The target was the SH3 domain-binding glutamic acid-rich-like protein from Gnathostomata, the jawed vertebrates.

Target sequence: MVIKVFIASSSGSTAIKKQQQDIMGFLTVNKIDFEECDIVTSEDNRKWMREHVPEDFRPTTGVPLPPQIFNEEHYCGNYEAFFDAREEHAVYAFLGLTAPPGSKEAEALTRREQQ

Starting binder, a nanobody numbered sequentially along its chain: QVQLVESGGGLVQAGGTLKLSCAASGSISSFFTMAWYRQAPGKQRELVASINVISATRYADSVKGRFTISKDNAENTLYLRMNSLKPEDTAVYYCKATRPLDEKWYDYWGQGTQVTVSS

Predicted complex (target, then binder):
């Protein structure tokens, strides 16, 4: 399974830049392998992202904005969904990955199953 | 394997309310996504609502504000509460669950429950 993070390498938005750094920094620190899919340097990446982000995650004005997170072709979410997953210690589940044994995420999953 | 069994369908007059249930044979907290689809006669099966592992929800435009998806991890059950039902909501409703296992994605479907909304 390959985590793909769609990003804009030359975004004019400080918010988008920070969101991309927050996601990629988290994945790096936790040793989660991922591919950066830059929509500025690759039209194929741009088209693919636009075709695969669900309509409910698009702005009313049309085109989904980076960052967007996928596990292969399966949509995980945008920055807001990632942030919520991290607050709940559910990032591995959000990414469709198995949490490491003994992690806070594995512990949180066990608590949710027992509720 | 996981079994999904829908219930709660039936005949209801327009403006009415139904609550669908989808009982899973195993823990639903392991699913990446659970969803309700529907298929009306002569139409393609369409997504109605979905809920992911962190309880983020998604709705088809035609049902927003009227339908609510929820899940109960302790009861291993997915729900769809349908308010303000319209004749165009008439369809067979299917429960779907999706999860990764051994680096491969698996989809599980129920057999469906009929919802009929009379005018």

Nothing here was measured in a laboratory: the structures were computed, and each effect was judged from how well a structure prediction model rated the interface.

The first mutant carried tyrosine in place of Phe32, in the first binding loop (CDR1). Phe32 had lain against Tyr75, Cys76 and Gly96 of the target. The mutation was predicted to render the binder no more or less sticky toward the target, and Phe32 was retained. Tyr32 packed on His74, Cys76 and Gly96 and hydrogen-bonded to the target backbone at Tyr75 and Phe94, in a somewhat shifted pose. Tyrosine probably passed because it keeps the aromatic ring.

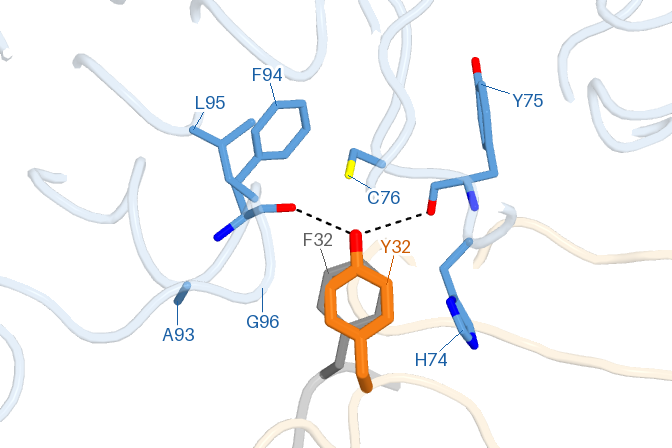
Tyrosine (orange) in place of Phe32 (gray), with target residues (blue) including His74, Tyr75, Cys76 and Phe94. The close-ups each come from a single predicted structure, whose polar contacts are dashed; a bond that most other predictions lack is treated as absent in the text.

The second mutant carried proline in place of Ser29, also in CDR1. Ser29 had hydrogen-bonded to the target's Glu113. The substitution was predicted to enhance affinity for the target, by a plain margin, and Pro29 entered the incumbent. The new side chain made only marginal contact with Glu113, so the gain is not explained at the mutated position itself. Elsewhere, the binder's Asn52 gained a hydrogen bond to the backbone of Tyr75, and Ile54 moved from Ala85 to Phe57 and Phe94.

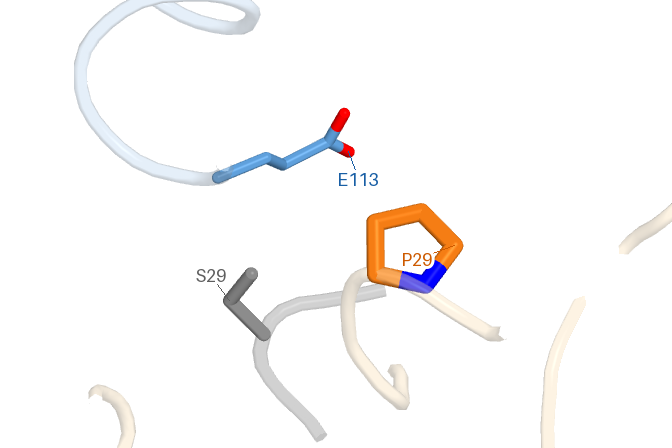
Proline in place of Ser29, with the target's Glu113.

Position 29 was then changed again, to alanine in place of Pro29, which had made little use of Glu113. By the model's reckoning, this mutant was a much stronger binder than the incumbent, and Ala29 was carried forward. It packed against Glu113, while the pose shifted so that Val53 again met Ala93 and Ile54 again met Ala85. Alanine is less polar than serine and smaller than proline, a combination that may suit this spot, although the shift in pose clouds the comparison.

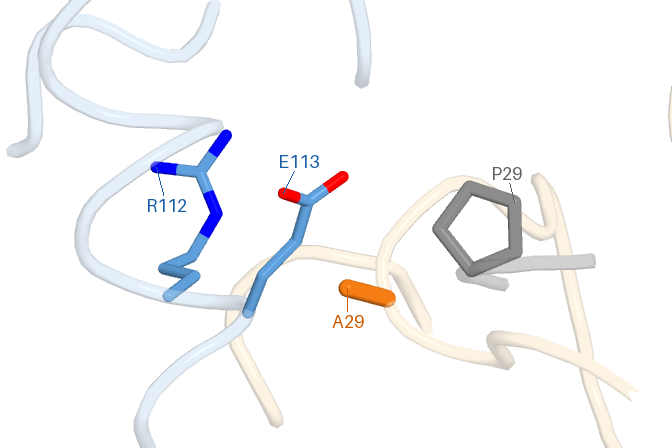
Alanine in place of Pro29, with the target's Arg112 and Glu113.

The next mutant combined two mutations in the second binding loop (CDR2): leucine in place of Ala56 and serine in place of Arg58. Ala56 had no lasting contact with the target, whereas Arg58 lay against Phe57. Together they were predicted to render the binder stickier toward the target, and both were kept. Leu56 now covered Phe57, and Ser58 both packed on and hydrogen-bonded to Asp56. A nonpolar side chain beside Phe57 and a small polar one beside Asp56 are each plausible contributors, but the pair was never separated.

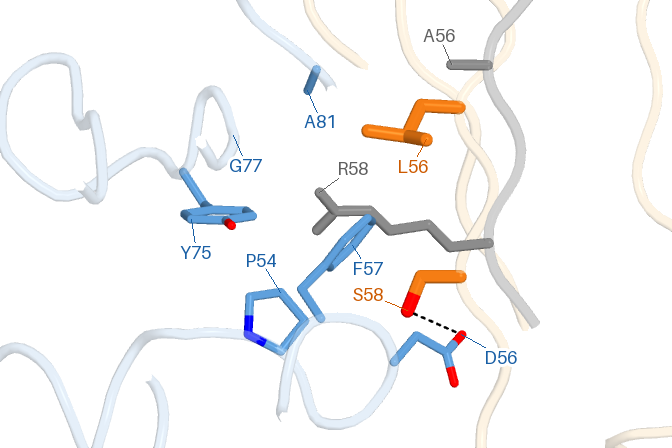
Leucine in place of Ala56 and serine in place of Arg58, with target residues including Asp56, Phe57 and Ala81.

Tryptophan in place of Val53, in CDR2, came next. Val53 had packed on the target's Ala93 and Phe94. The substitution was predicted to reduce affinity for the target, and by a large margin, so valine stayed. Trp53 in fact touched more of the target, reaching Ala90 and hydrogen-bonding to the backbone of Ala93. Meanwhile Ser30 lost its contact with Leu109 and Ile54 its contact with Ala85. The likely reason is bulk: the larger side chain seems to have disturbed its neighbors.

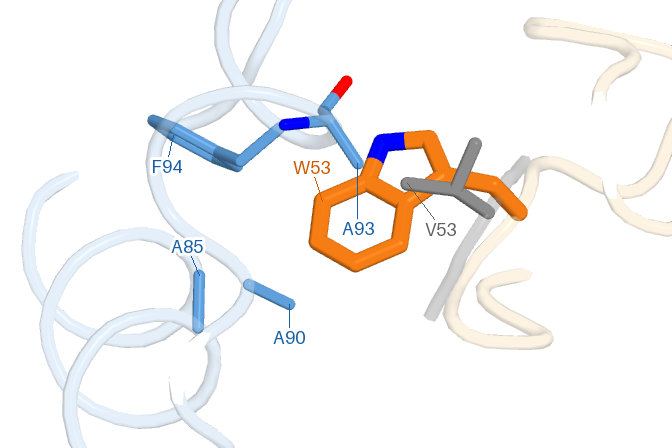
Tryptophan in place of Val53, with the target's Ala85, Ala90, Ala93 and Phe94.

A mutant with methionine in place of Tyr59, at the end of CDR2, followed. Tyr59 had met the target through its own backbone, which hydrogen-bonded to Asp56. By the model's reckoning, the mutant was about as good a binder as the incumbent, which was left unchanged. Met59 made the same backbone hydrogen bond. Since the side chain takes no part in that bond, its identity presumably matters little here.

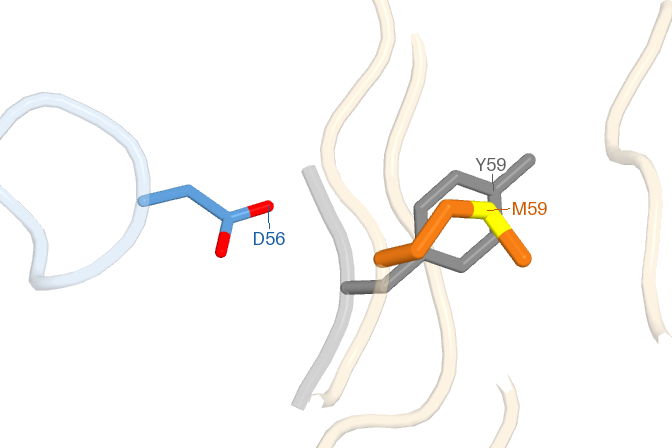
Methionine in place of Tyr59, with the target's Asp56.

Position 53 was revisited with methionine in place of Val53, the residue resting on Ala93 and Phe94. This mutation was predicted to render the binder less sticky toward the target, a plain loss though smaller than tryptophan's, and valine was retained. Met53 kept Ala93 but not Phe94, and both the contact of Ser30 with Leu109 and the hydrogen bond of Ser58 to Asp56 disappeared. As with tryptophan, a side chain larger than valine appears to fit poorly.

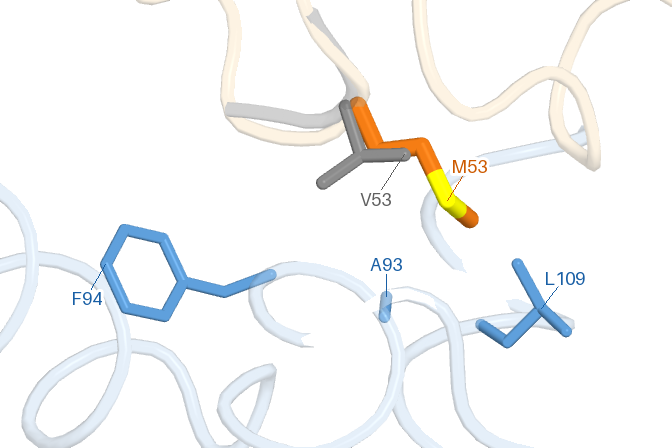
Methionine in place of Val53, with the target's Ala93, Phe94 and Leu109.

Attention returned to CDR1 with arginine in place of Phe32, which in the incumbent packed on His74, Cys76 and Gly96. The substitution was predicted to reduce affinity for the target severely, and it was not adopted. The model did not settle on a reliable placement for this mutant, so no new contacts can be described. A charged, non-aromatic side chain is probably a poor replacement for phenylalanine on this largely uncharged surface.

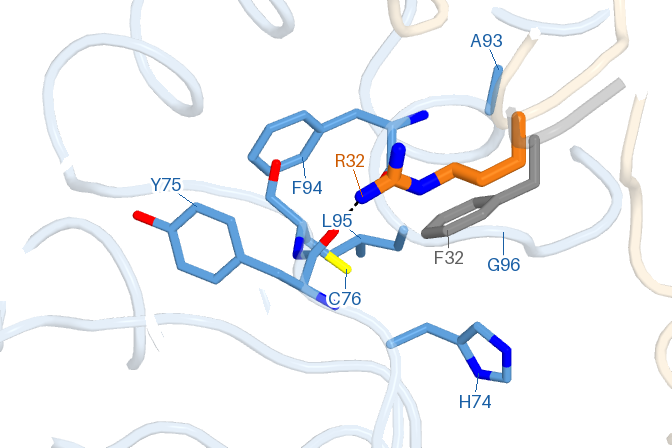
Arginine in place of Phe32, with target residues including His74, Cys76, Phe94 and Gly96.

Glycine in place of Ser27, near the start of CDR1, was examined next. Ser27 had only grazed Glu113. By the model's reckoning, the mutant was about as good a binder as the incumbent, and Ser27 remained. Gly27 had no lasting contact with the target. Removing a side chain that contributed so little would be expected to cost little.

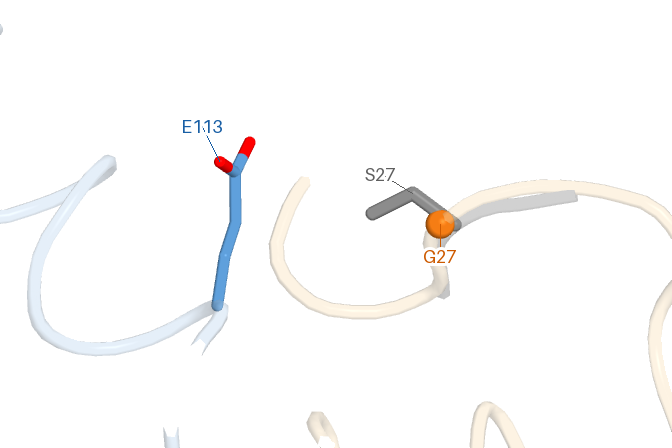
Glycine in place of Ser27, with the target's Glu113.

The following mutant had valine in place of the binder's Thr98, at the base of the third binding loop (CDR3), where threonine made no lasting contact with the target. The mutation was predicted to render the binder no more or less sticky toward the target, and threonine stayed. Val98 came only marginally near His74. The position seems to lie too far from the target for this modest change in polarity to register.

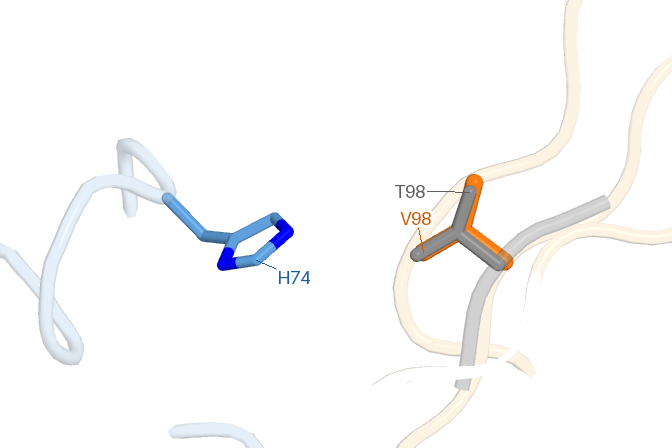
Valine in place of the binder's Thr98, with the target's His74.

In CDR2, glycine was then placed in place of Thr57, which had touched Asp56 and Phe57 only lightly. The substitution was predicted to be neutral with respect to affinity for the target, and the incumbent stood. Gly57 kept a slight contact with Asp56. Nearby, Ile54 lost Phe94 and Ser58 lost its packing on Asp56, yet the prediction hardly moved; the contacts do not show what offset these losses.

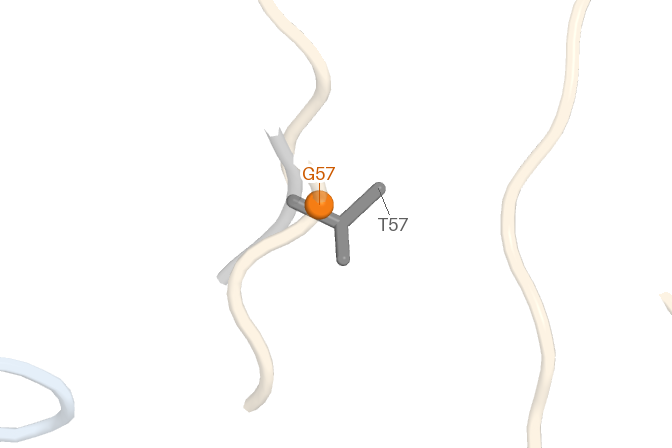
Glycine in place of Thr57, with no target residue close enough to be drawn.

Lysine in place of Ile54 tested a charge at the center of CDR2. Ile54 had packed on Ala81, Asp84, Ala85, Glu88 and Phe94 of the target. By the model's reckoning, the mutant was a far weaker binder than the incumbent, and isoleucine was kept. Lys54 did form a salt bridge with Glu88 and still touched Ala85, Ala90 and Phe94, but Ala81 and Asp84 were lost. The new ion pair evidently did not make up for a nonpolar side chain among alanines and a phenylalanine.

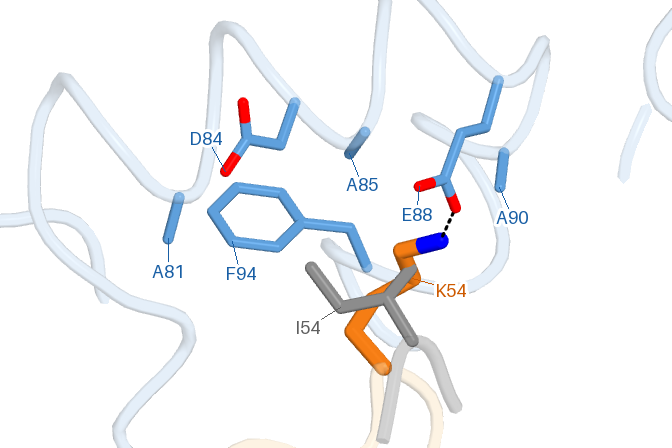
Lysine in place of Ile54, with target residues including Ala81, Ala85, Glu88 and Phe94.

Tryptophan in place of Phe32 offered a larger aromatic ring to His74, Cys76 and Gly96. The mutation was predicted to render the binder less sticky toward the target, a plain loss, and Phe32 was retained. Trp32 packed on His74, Tyr75 and Cys76 and hydrogen-bonded to the backbone of Phe94, but contacts made by Ser30, Val53 and Ile54 fell away. Aromaticity was preserved, so the extra size is the likelier fault.

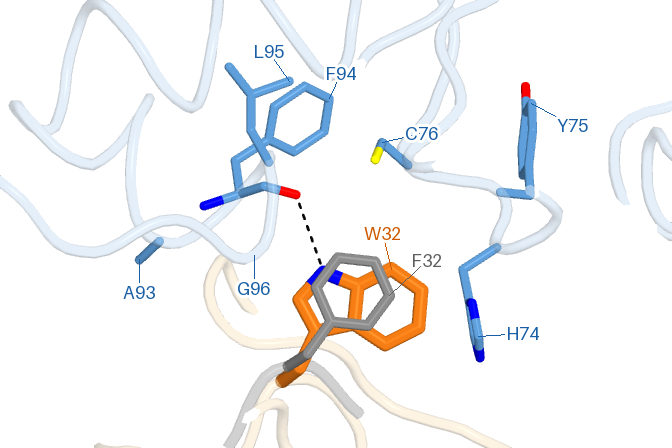
Tryptophan in place of Phe32, with target residues including His74, Tyr75, Cys76 and Phe94.

Position 59 was sampled again, with glutamine in place of Tyr59, whose backbone hydrogen-bonded to Asp56. The substitution was predicted to be neutral with respect to affinity for the target, and tyrosine remained. Gln59 preserved the backbone hydrogen bond, as methionine had. A polar and a nonpolar side chain thus gave the same result, consistent with a contact that depends on the backbone.

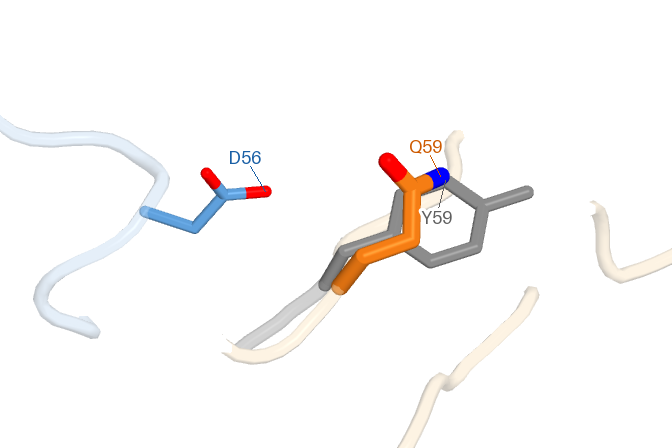
Glutamine in place of Tyr59, with the target's Asp56.

Glutamine was also tried in place of Phe32, still packed on His74, Cys76 and Gly96. By the model's reckoning, this mutant was a far weaker binder than the incumbent, and phenylalanine stayed. Gln32 only skimmed the surface between Tyr75 and Gly96, and Trp105 lost its hydrogen bond to Glu72. Glutamine is polar and has no ring, which probably explains why it fails where tyrosine, polar but aromatic, had been tolerated.

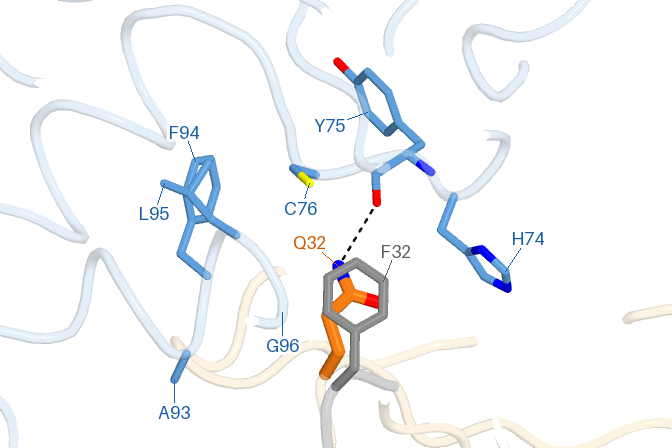
Glutamine in place of Phe32, with target residues including His74, Tyr75, Cys76 and Gly96.

In CDR3, threonine was introduced in place of Trp105, a residue that packed on Met1, Asn71 and His74 and hydrogen-bonded to Glu72 and His74. The mutation was predicted to render the binder stickier toward the target, by a plain margin, and Thr105 was carried forward. Thr105 itself had no lasting contact with the target. Instead, the neighboring Leu101 packed on Asn71 and His74, and Pro100 moved from Met1 to Leu97. Removing the bulky ring may have made room for Leu101.

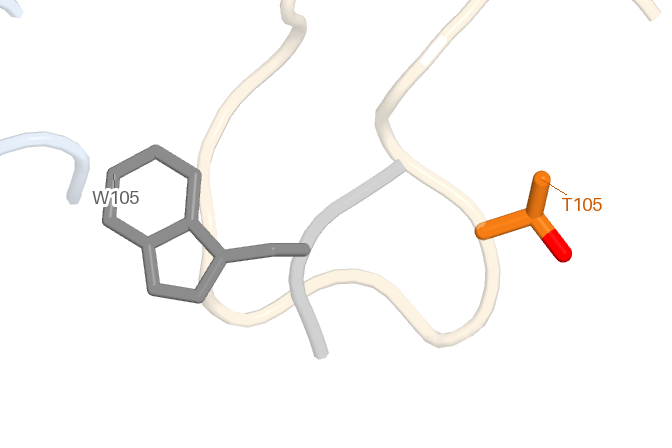
Threonine in place of Trp105, with no target residue close enough to be drawn.

Lysine in place of Asp102, also in CDR3, reversed a charge. Asp102 had packed on the target's Met1 and Leu97 and hydrogen-bonded to both the side chain and the backbone of its Thr98. The substitution was predicted to reduce affinity for the target drastically, and aspartate was kept. No dependable placement emerged for the mutant. Lysine, longer and oppositely charged, probably cannot reproduce the hydrogen bonding of aspartate.

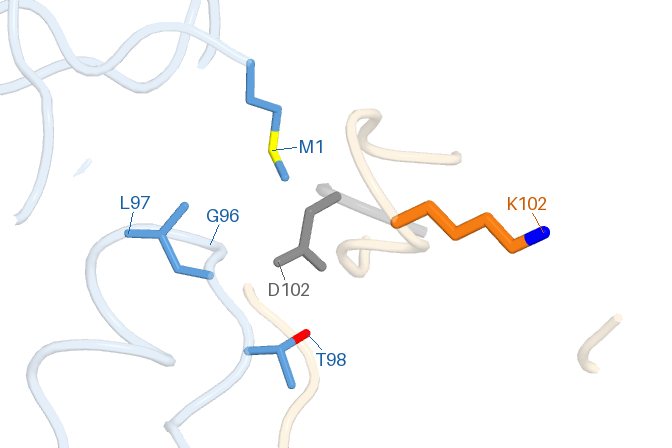
Lysine in place of Asp102, with the target's Met1, Gly96, Leu97 and Thr98.

The best design overall was therefore the threonine-105 mutant, which also carried Ala29, Leu56 and Ser58 and was predicted to bind far better than the starting nanobody.

Final binder: QVQLVESGGGLVQAGGTLKLSCAASGSIASFFTMAWYRQAPGKQRELVASINVISLTSYADSVKGRFTISKDNAENTLYLRMNSLKPEDTAVYYCKATRPLDEKTYDYWGQGTQVTVSS

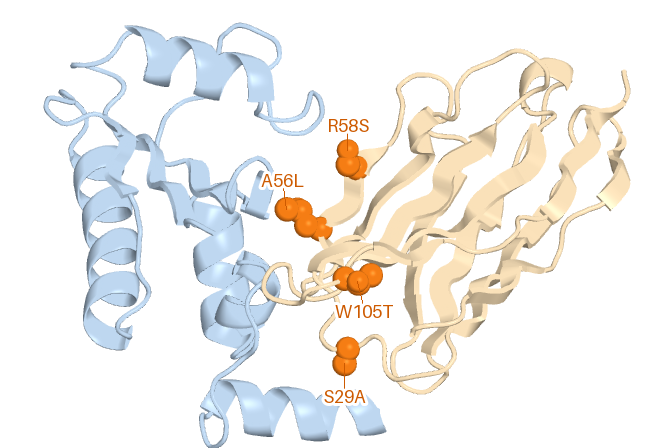
The whole final complex, with the target in pale blue, the binder in pale orange and the side chains that differ from the start as orange spheres.

Taken together, the predictions favor a binder that sets a mostly nonpolar surface against the target and places a few polar groups precisely. Position 32 needs an aromatic side chain of moderate size against His74, Cys76 and Gly96: phenylalanine served well and tyrosine equally so in the starting design, whereas tryptophan, glutamine and arginine all lost ground. Position 53 favors compact valine against Ala93 and Phe94, and position 54 favors isoleucine over lysine, even with Glu88 within reach. At position 29, small and nonpolar alanine did best near Glu113.

Around Asp56 and Phe57, leucine at 56 and serine at 58 were favorable as a pair, with their separate shares unknown. Position 59 contributes through its backbone and tolerates varied side chains. In CDR3, Asp102 should be kept for its hydrogen bonds to the target's Thr98, and a small residue at 105 appears to let Leu101 engage Asn71 and His74. What the predictions advise against is extra bulk at 32 or 53 and a positive charge at 32, 54 or 102. They also caution against counting contacts: tryptophan at 53 gained some and was still predicted to bind worse, while threonine at 105 gave them up and was predicted to bind better.